A nanobody against hydroxymethylpyrimidine kinase

The target is hydroxymethylpyrimidine kinase from Pseudomonadota, an enzyme of thiamine biosynthesis. The binder is a 125-residue nanobody, numbered sequentially rather than by an antibody scheme.

Target sequence: MTGCGKRPVCLTIGGSDSCGGAGIQADLRVFEVLGAEGCSATTALTAQNPSTITRIEAVSLAQLDAEIHAIFDYYDVAVVKTGMLVDAEHVALISALLDQLHKGPLIIDPVMISSSGKTLLDIGGVDALMHALMPQATLITPNLDEAAHLLGEAVDDPVVAVAKLAEQLNCAVLLKGGHGDGDTLLDLLCDGDGEISRFSHLRQIWDADQCHGTGCRLASAVAANLALGMSLTQAVENSVAFLQAT

Starting binder: QVQLVESGGGLVQTGGSLRLSCAASGRTRSIHAMGWFRQAPGKEREFVSSILVRSGKTFYANSVKGRFTISRDNAKNTVYLQMNSLKAEDTAVYYCAATLSYVPEAVTVSQFKYWGQGTQVTVSS

Computed backbone of the complex, before any changes:
């Protein structure tokens, strides 16, 4: 019967990655490994590997609408995570649907540029993301480049940047991959109350193939940990530790 | 920044009722949870009741279940505590509290960053 060992449901809304290193494929694997039941709604089909994207085909608004409703009509969705959102129209649809259907946490990975340098969300899409979807967010997880785009300026001091973003966006922000002391990297969480937490880890020598998907895996790990009942800070701590172990 | 202003405290007889209000201003769209805590003389501040803004889920201390009801007016950014069947042990300063940070259950002092100045509730026999 219901409730006997039933795992909480996480929904990822984002692009399909043909190589499986990122996108909804990676998110679903993270949900499974962390003990959440994973569902997806697809915004785009991408023909990609870690080096390049050769084709992007947006999923129609009608299909995306139907996929999101198919999930919410059947499941009690605990947490939603978003990735690649295509354009302003897709962002607007997703924003309207989540405002109507979802009462739990929303984690936004603000995907703007692919690891291979291709623009994935233009300025109109970024504006829609900031004004329609981000007001519903529990957490936004930019990297340094995405943070600079959201701020409209270069990121000199990540501590100042994460606080500024959280203030401007009225949302908790996890800024990924800042520089720590010596050979360390620093992930910075500014929570909704303005408290900053630091998560240091050793710098690893990574090439492009090894880096593909790390940002989306962090966001989906946070989503899964929130679905399991953790507070935001605990979920981030566990997620950073999870990625370091894998 | 969030500012919280309580009102509605006062003197009431045992068995009576009182309704507290807490108006929020500032970054009110970001509020995750609002709640009520109380502090009697010489005691630690203790949880009374809370509400999660988006879901409407409510929580109550065991000592007040069935007697107190928390509710929220989203349009006014105001939370209310209806206190019925008041007892002498309900005498305390009542504090409104808010947090902008996600927690699944907002029931401890450490979870709340923003606090009002408090309103006195005195229950006489």
């Amino acid at each position: 019967m219901t409730g006997c060992g039933k795992r909480p449901v996480c929904l990822t809304i984002g692009g399909s990655d043909s190589c499986g290193g990122a996108g909804i494929q990676a998110d679903l694997r993270v949900f499974e490994v962390l003990g959440a039941e994973g569902c997806s709604a697809t915004t785009a089909l991408t023909a990609q590997n870690p080096s390049t994207i050769t084709r992007i085909e947006a999923v129609s608004l009608a299909q995306l609408d139907a996929e999101i409703h198919a999930i919410f009509d059947y499941y009690d969705v605990a947490v939603v995570k978003t990735g690649m959102l295509v354009d302003a129209e897709h962002v607007a649809l997703i924003s309207a649907l989540l405002d109507q259907l979802h009462k739990g946490p929303l984690i936004i990975d603000p995907v703007m540029i692919s690891s291979s340098g291709k623009t994935l969300l233009d300025i109109g899409g970024v504006d829609a993301l900031m004004h329609a979807l981000m007001p519903q967010a529990t957490l936004i997880t930019p990297n340094l480049d995405e943070a600079a785009h959201l701020l409209g300026e270069a990121v000199d001091d990540p501590v100042v940047a994460v606080a500024k973003l959280a203030e401007q966006l009225n949302c908790a922000v996890l800024l990924k991959g800042g520089h720590g002391d010596g050979d360390t990297l620093l992930d910075l969480l500014c929570d909704g109350d303005g408290e900053i937490s630091r998560f240091s880890h050793l710098r690893q020598i990574w090439d492009a193939d090894q880096c593909h998907g790390t940002g989306c895996r962090l966001a989906s790990a946070v989503a899964a940990n929130l679905a399991l009942g953790m507070s935001l800070t605990q979920a981030v701590e566990n997620s950073v530790a999870f990625l370091q172990a894998t | 920044q969030v500012q919280l202003v309580e009102s509605g405290g006062g003197l009431v007889q045992t068995g009576g009722s009182l309704r507290l209000s807490c108006a929020a201003s500032g970054r009110t769209r970001s509020i995750h949870a609002m709640g009520w805590f109380r502090q009697a003389p010489g005691k630690e501040r203790e949880f009374v009741s809370s509400i999660l803004v988006r879901s409407g889920k409510t929580f109550y201390a065991n000592s007040v279940k069935g007697r107190f009801t928390i509710s929220r007016d989203n349009a006014k950014n105001t939370v209310y505590l209806q206190m019925n069947s008041l007892k002498a042990e309900d005498t305390a300063v009542y504090y409104c509290a808010a947090t902008l940070s996600y927690v699944p259950e907002a029931v401890t002092v450490s979870q709340f960053k923003y606090w009002g100045q408090g309103t006195q509730v005195t229950v006489s026999s």

The site is largely made of loops. It spans target His102 to Pro105, an acidic stretch containing Asp191, Asp193 and Glu195, nonpolar Leu226 and Leu232, and nearby Glu167 and Asn170. All structures and outcomes here are computed, with no experiment behind them. Each trial edits the best design so far, called the reference, which begins as the starting binder.

Problem 1. Does a variant with Tyr102Asp and Tyr114Phe at least match the reference in predicted binding?

Solution. No, it falls far short and is discarded. The binder's Tyr102, in CDR3, lies against target Pro105, Thr138 and Leu226, whereas Tyr114 only grazes target Asp193. The variant cannot be placed reliably. Swapping a ring for a charge on a mostly nonpolar patch is the likelier cause.

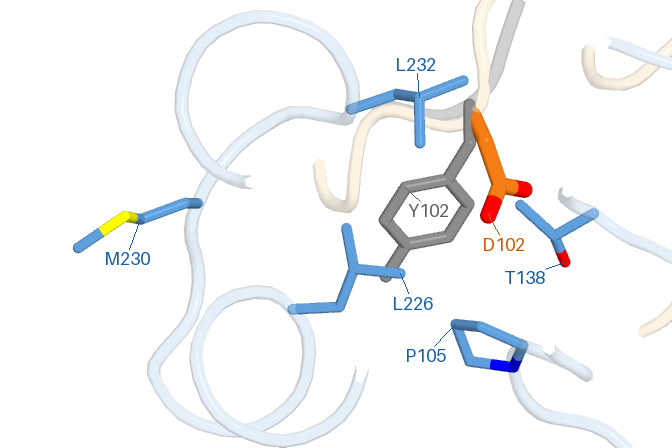
Tyr102Asp overlaid on the reference pose near target Pro105, Thr138 and Leu226, with the old side chain gray, the new orange and target residues blue. Each close-up shows one of several predicted models, with close polar atoms joined by dashes; a bond that most other predictions lack is treated as absent in the text.

Problem 2. Would you expect Leu100Arg with Thr108Glu to loosen the binder's hold?

Solution. No, the predicted hold tightens, and this becomes the reference. In CDR3, Arg100 keeps leucine's backbone hydrogen bond to target Asp193 and adds bonds to target Asn170 and the Gly192 backbone. Its long, polar side chain probably explains the gain, since position 108 makes no lasting contact either way, though neither edit is tested alone.

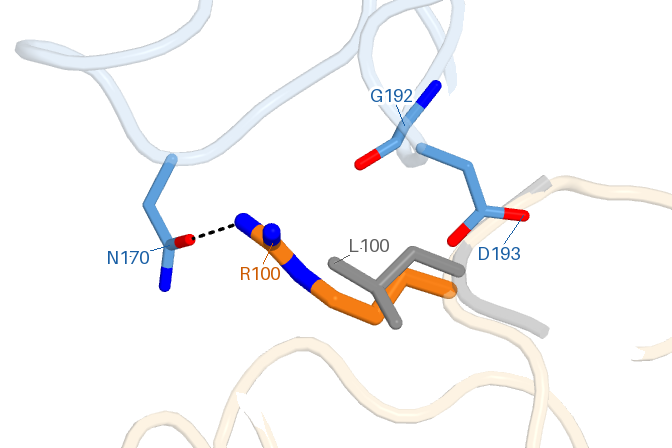
Leu100Arg with target Asn170, Gly192 and Asp193.

Problem 3. Which way do Arg27Met, Ser30Arg and Pro104Gln shift predicted affinity?

Solution. Downward, so the reference stays. In CDR1, methionine gives up Arg27's salt bridge to target Glu167 and hydrogen bond to Asn170. Binder Gln104 loses proline's packing against target Met230. Arg30 gains bonds to the target backbone at Pro135, Ala137 and Asn170, apparently too little compensation.

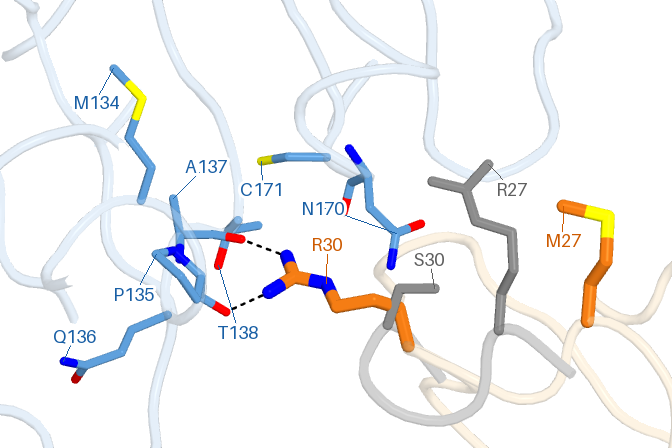
Ser30Arg and Arg27Met near target Pro135, Ala137 and Asn170.

Problem 4. Are Arg54Gln, Ser101His and Pro104Tyr bad news for binding?

Solution. Yes, predicted binding suffers badly, and the edits are dropped. In the reference, CDR2's Arg54 bonds to target Gln136 and the Leu98 and His102 backbones, while CDR3's Ser101 bonds to target Gly192 and Asp193. Larger rings at binder positions 101 and 104 may crowd the interface, but no dependable model emerges to show it.

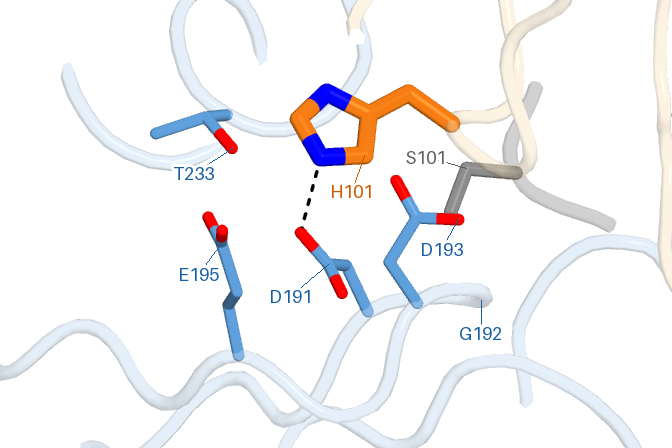
Ser101His with target Asp191, Gly192 and Asp193.

Problem 5. Does a variant with Arg29Trp, Arg54Trp and Thr99Glu reach the reference's predicted binding?

Solution. No, it misses widely and is set aside. Its placement is uncertain, so any explanation is inference. Binder Arg29 has little contact to lose, but tryptophan cannot copy Arg54's multiple hydrogen bonds. Glu99 would also bring a negative charge toward target Asp193, which Thr99 bonds to.

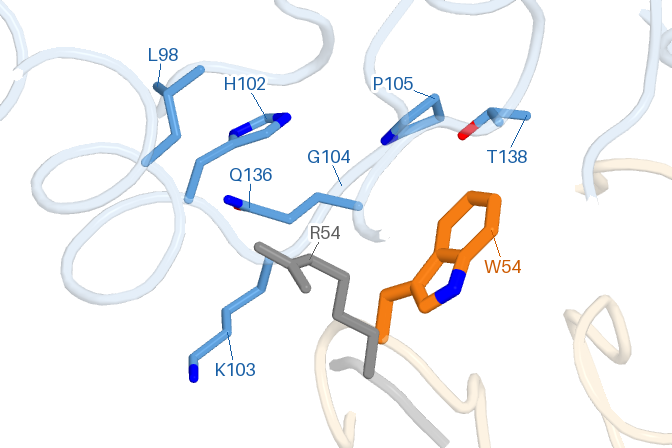
Arg54Trp with target Leu98, His102, Lys103 and Gln136.

Problem 6. Should Leu52Ile, Val103Asp and Tyr114His weaken the hold?

Solution. No, the modelled hold strengthens, and all three enter the reference. Binder His114 hydrogen-bonds to target Asp193, which tyrosine only brushed. Binder Asp103 just reaches target Ser231, and position 52 stays off the interface. The new bond to the carboxylate is a plausible source of the gain, though it is not isolated.

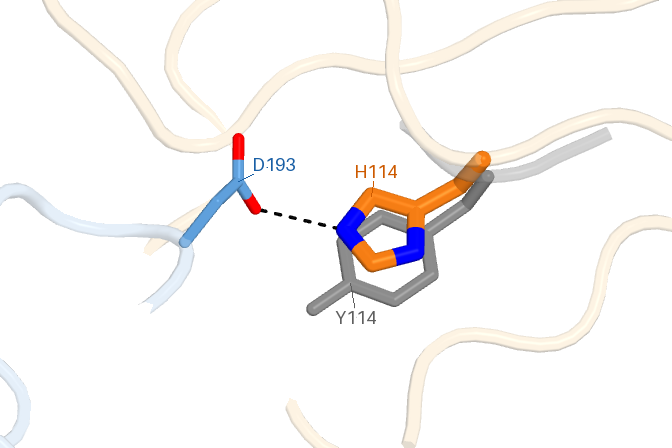
Tyr114His with target Asp193.

Problem 7. Predict how Arg29Met, Thr99Leu and Ser101Gly move affinity.

Solution. Predicted affinity drops steeply, and the reference stands. Binder position 29 remains marginal. The other edits remove the hydroxyls through which Thr99 bonds to target Asp193, and Ser101 to both Asp191 and Asp193. Binder Arg100 loses its backbone bond to Asp193 too, suggesting that these hydroxyls help seat the loop.

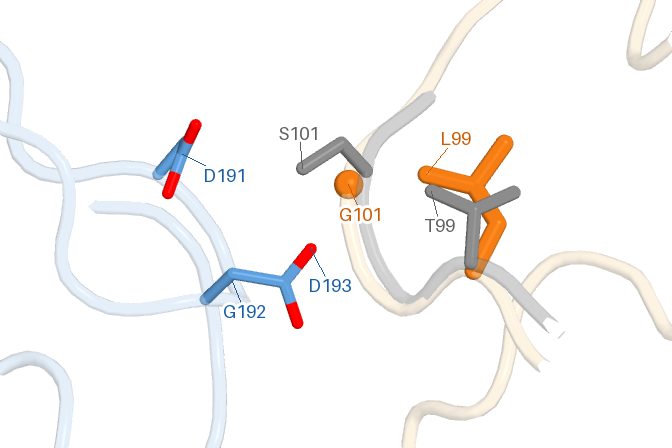
Ser101Gly and Thr99Leu with target Asp191, Gly192 and Asp193.

Problem 8. Do Thr99Ile, Arg100Leu, Asp103Val and His114Tyr spell trouble for binding?

Solution. Yes, computed binding weakens, so none is kept. Three edits restore starting residues, forfeiting Arg100's side-chain bonds and His114's bond to target Asp193. Isoleucine branches like threonine but has no hydroxyl for that aspartate. Binder Arg27 also loses its links to target Glu167. New bonds from binder Ser101 and Tyr102 to the target backbone seem insufficient to offset this.

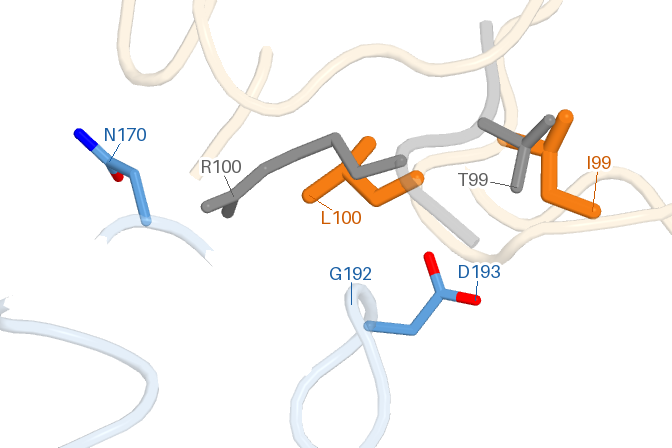
Arg100Leu and Thr99Ile with target Asn170, Gly192 and Asp193.

Problem 9. Is a variant with Ser55Asp and Tyr102Leu predicted to be at least as good as the reference?

Solution. No, it is far poorer and is discarded. Binder Ser55 only skims target Lys103, while Tyr102 covers target Pro105, Thr138 and Leu226. No trustworthy arrangement is found. Leucine is nonpolar, so this patch may need a broad ring as well as hydrophobicity, although Asp55 could share the blame.

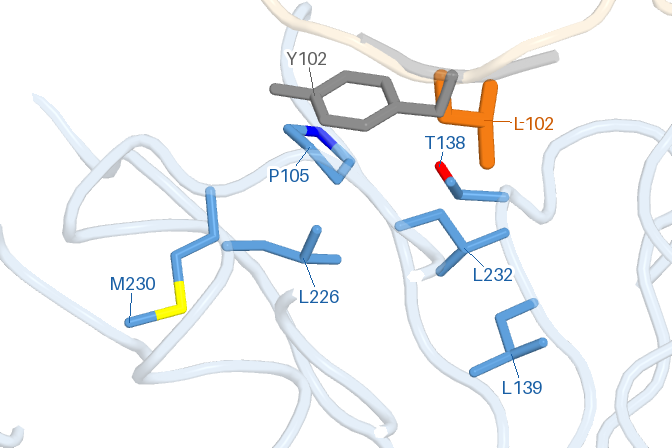
Tyr102Leu overlaid on the reference pose near target Pro105, Thr138 and Leu226.

Problem 10. Would you expect Ser101Ile and Lys113Asn to loosen the hold?

Solution. Yes, the predicted hold loosens greatly, leaving the reference unchanged. Binder Ile101 rests against target Asp191 and Asp193 but cannot donate serine's hydrogen bonds. Neutral Asn113 loses lysine's salt bridge to target Glu195. Binder Thr99 and Arg100 also lose their bonds to Asp193, so the acidic stretch probably lacks polar partners.

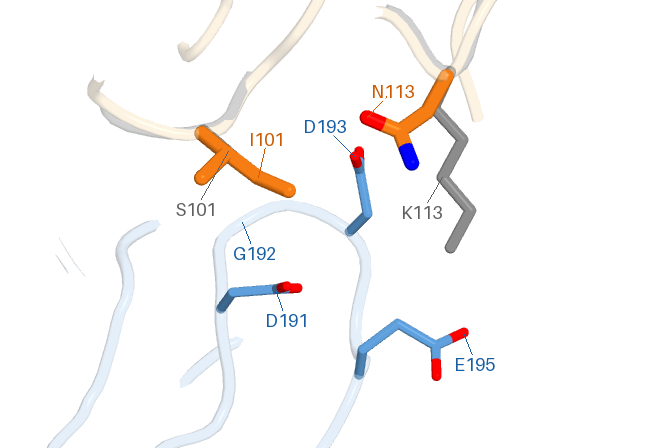
Ser101Ile and Lys113Asn with target Asp191, Asp193 and Glu195.

Problem 11. In which direction do Ser55Asn, Ser101Asp and Lys113Thr push affinity?

Solution. Sharply downward in the prediction, and they are not retained. Binder Asp101 sits near target Asp191, where like charges should repel. Thr113 bonds to target Asp193, but the Glu195 salt bridge and binder His114's bond both disappear. Asn55's added packing against target Lys103 does not rescue the variant.

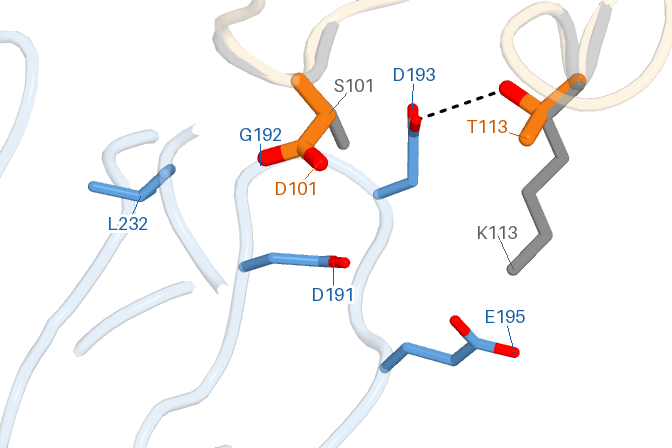
Ser101Asp and Lys113Thr with target Asp191, Asp193 and Glu195.

Problem 12. Are Arg27Lys, Arg100Ile, Ser101Met and Asp103His bad news for binding?

Solution. Yes, expected binding suffers heavily, and the reference holds. Binder Lys27 preserves the positive charge, but Ile100 and Met101 remove side-chain donors serving target Asn170, Gly192 and the two aspartates. That loss is a reasonable suspect, though the complex is too uncertain to apportion blame.

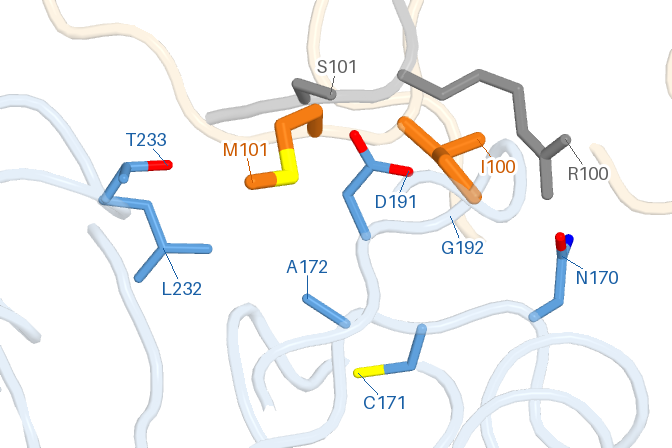
Arg100Ile and Ser101Met with target Asn170, Asp191 and Gly192.

Problem 13. Can a variant with Ser30Tyr, Arg100Ala, Tyr102Ala and Pro104Asp equal the reference's predicted binding?

Solution. No, it lands far below and is dropped. The alanines strip away the binder's Arg100 donors and Tyr102 ring, while Asp104 puts a charge where proline meets target Met230. Tyr30 adds bulk where serine meets target Asn170. The variant has no credible modelled position, and any of these edits could contribute.

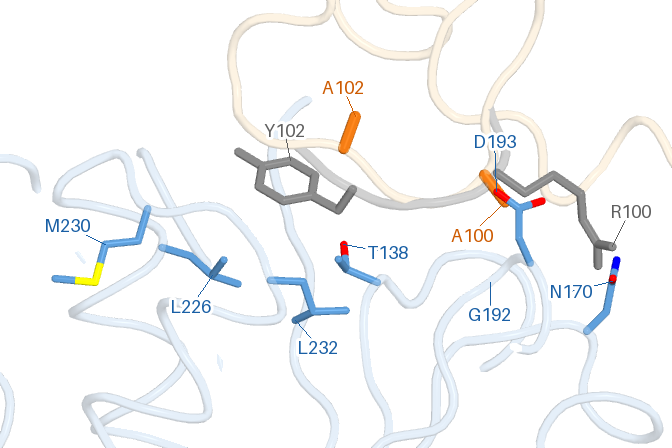
Tyr102Ala and Arg100Ala overlaid on the reference pose near target Thr138, Asn170, Gly192 and Leu226.

Problem 14. Are Ser30Gly, Arg54Lys, Thr58Ile and Glu105Ile likely to slacken the hold?

Solution. No, the computed hold firms up, making this the reference. Binder Lys54 stays against target Lys103 and trades arginine's backbone partners, Leu98 and His102, for Gly104 and Gln136. Gly30 retreats from target Asn170, and neither isoleucine makes steady contact. Elsewhere, binder Tyr102 gains packing and a backbone bond with target Leu232, and Asp103 settles against target Ser231. This closer fit may outweigh Arg27's lost salt bridge, but no single edit can be credited.

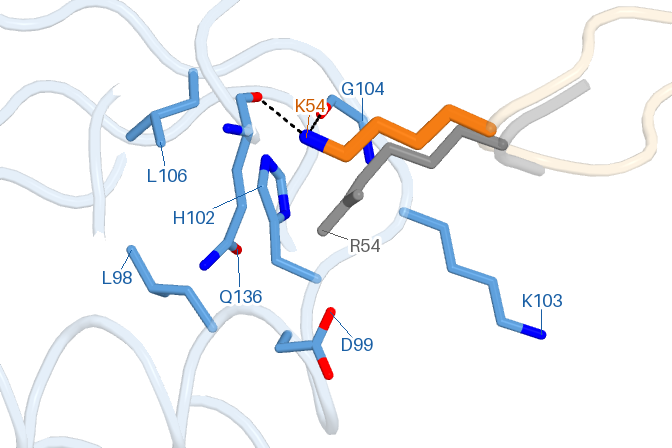
Arg54Lys with target His102, Lys103, Gly104 and Gln136.

Problem 15. Predict the shift in affinity from Gly30Ala and Asp103Tyr.

Solution. Predicted affinity falls a long way, so neither is kept. Binder position 30 hardly meets target Asn170 either way. Tyr103 loses aspartate's packing against target Ser231, and neighboring Tyr102 loses its backbone bond to target Leu232. The bulky ring may unsettle CDR3, though the contacts only partly explain so large a drop. Binder Arg27 regains its salt bridge, to no avail.

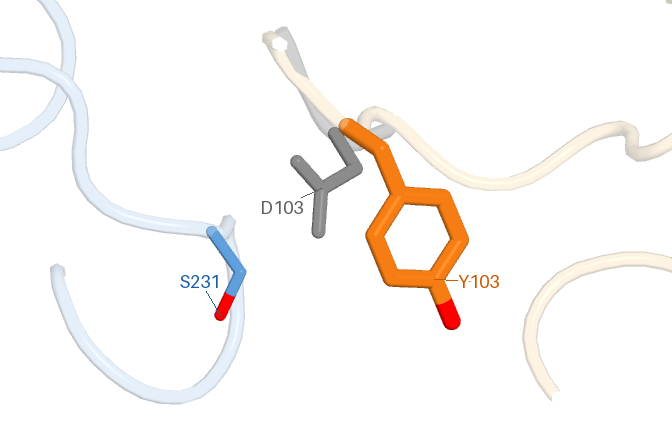
Asp103Tyr with target Ser231.

The best design comes from trial 14 and carries the edits of trials 2, 6 and 14. It is predicted to bind far better than the start, with a confidently modelled interface.

Final binder: QVQLVESGGGLVQTGGSLRLSCAASGRTRGIHAMGWFRQAPGKEREFVSSIIVKSGKIFYANSVKGRFTISRDNAKNTVYLQMNSLKAEDTAVYYCAATRSYDPIAVEVSQFKHWGQGTQVTVSS

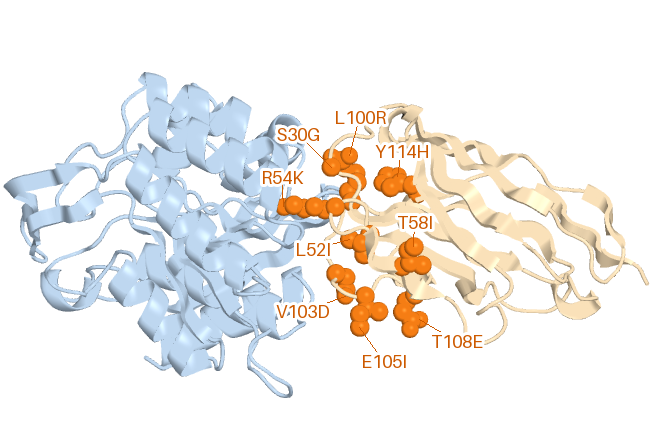
The final complex, with the target pale blue, the binder pale orange and side chains that differ from the start as orange spheres.

Because edits always come in groups, advice on single positions is inferred. The predictions favor a CDR3 that offers hydrogen-bond donors and positive charge to the target's acidic stretch. Binder Thr99 and Ser101 supply small hydroxyls, His114 bonds to target Asp193, Lys113 pairs with target Glu195, and Arg100 reaches target Asn170 and Gly192. Beside these, they favor the binder's aromatic Tyr102 on target Pro105, Thr138, Leu226 and Leu232, followed by compact Asp103 and Pro104 against target Ser231 and Met230.

At the edges, the preferred designs have a long, basic donor at binder position 54 for the target backbone, Arg27 near target Glu167 and Asn170, and a small residue at 30. The predictions disfavor acidic or nonpolar replacements at binder positions 99 and 101, losing the charge at 113, removing the ring at 102, and adding bulky rings at 54, 101, 103 or 104.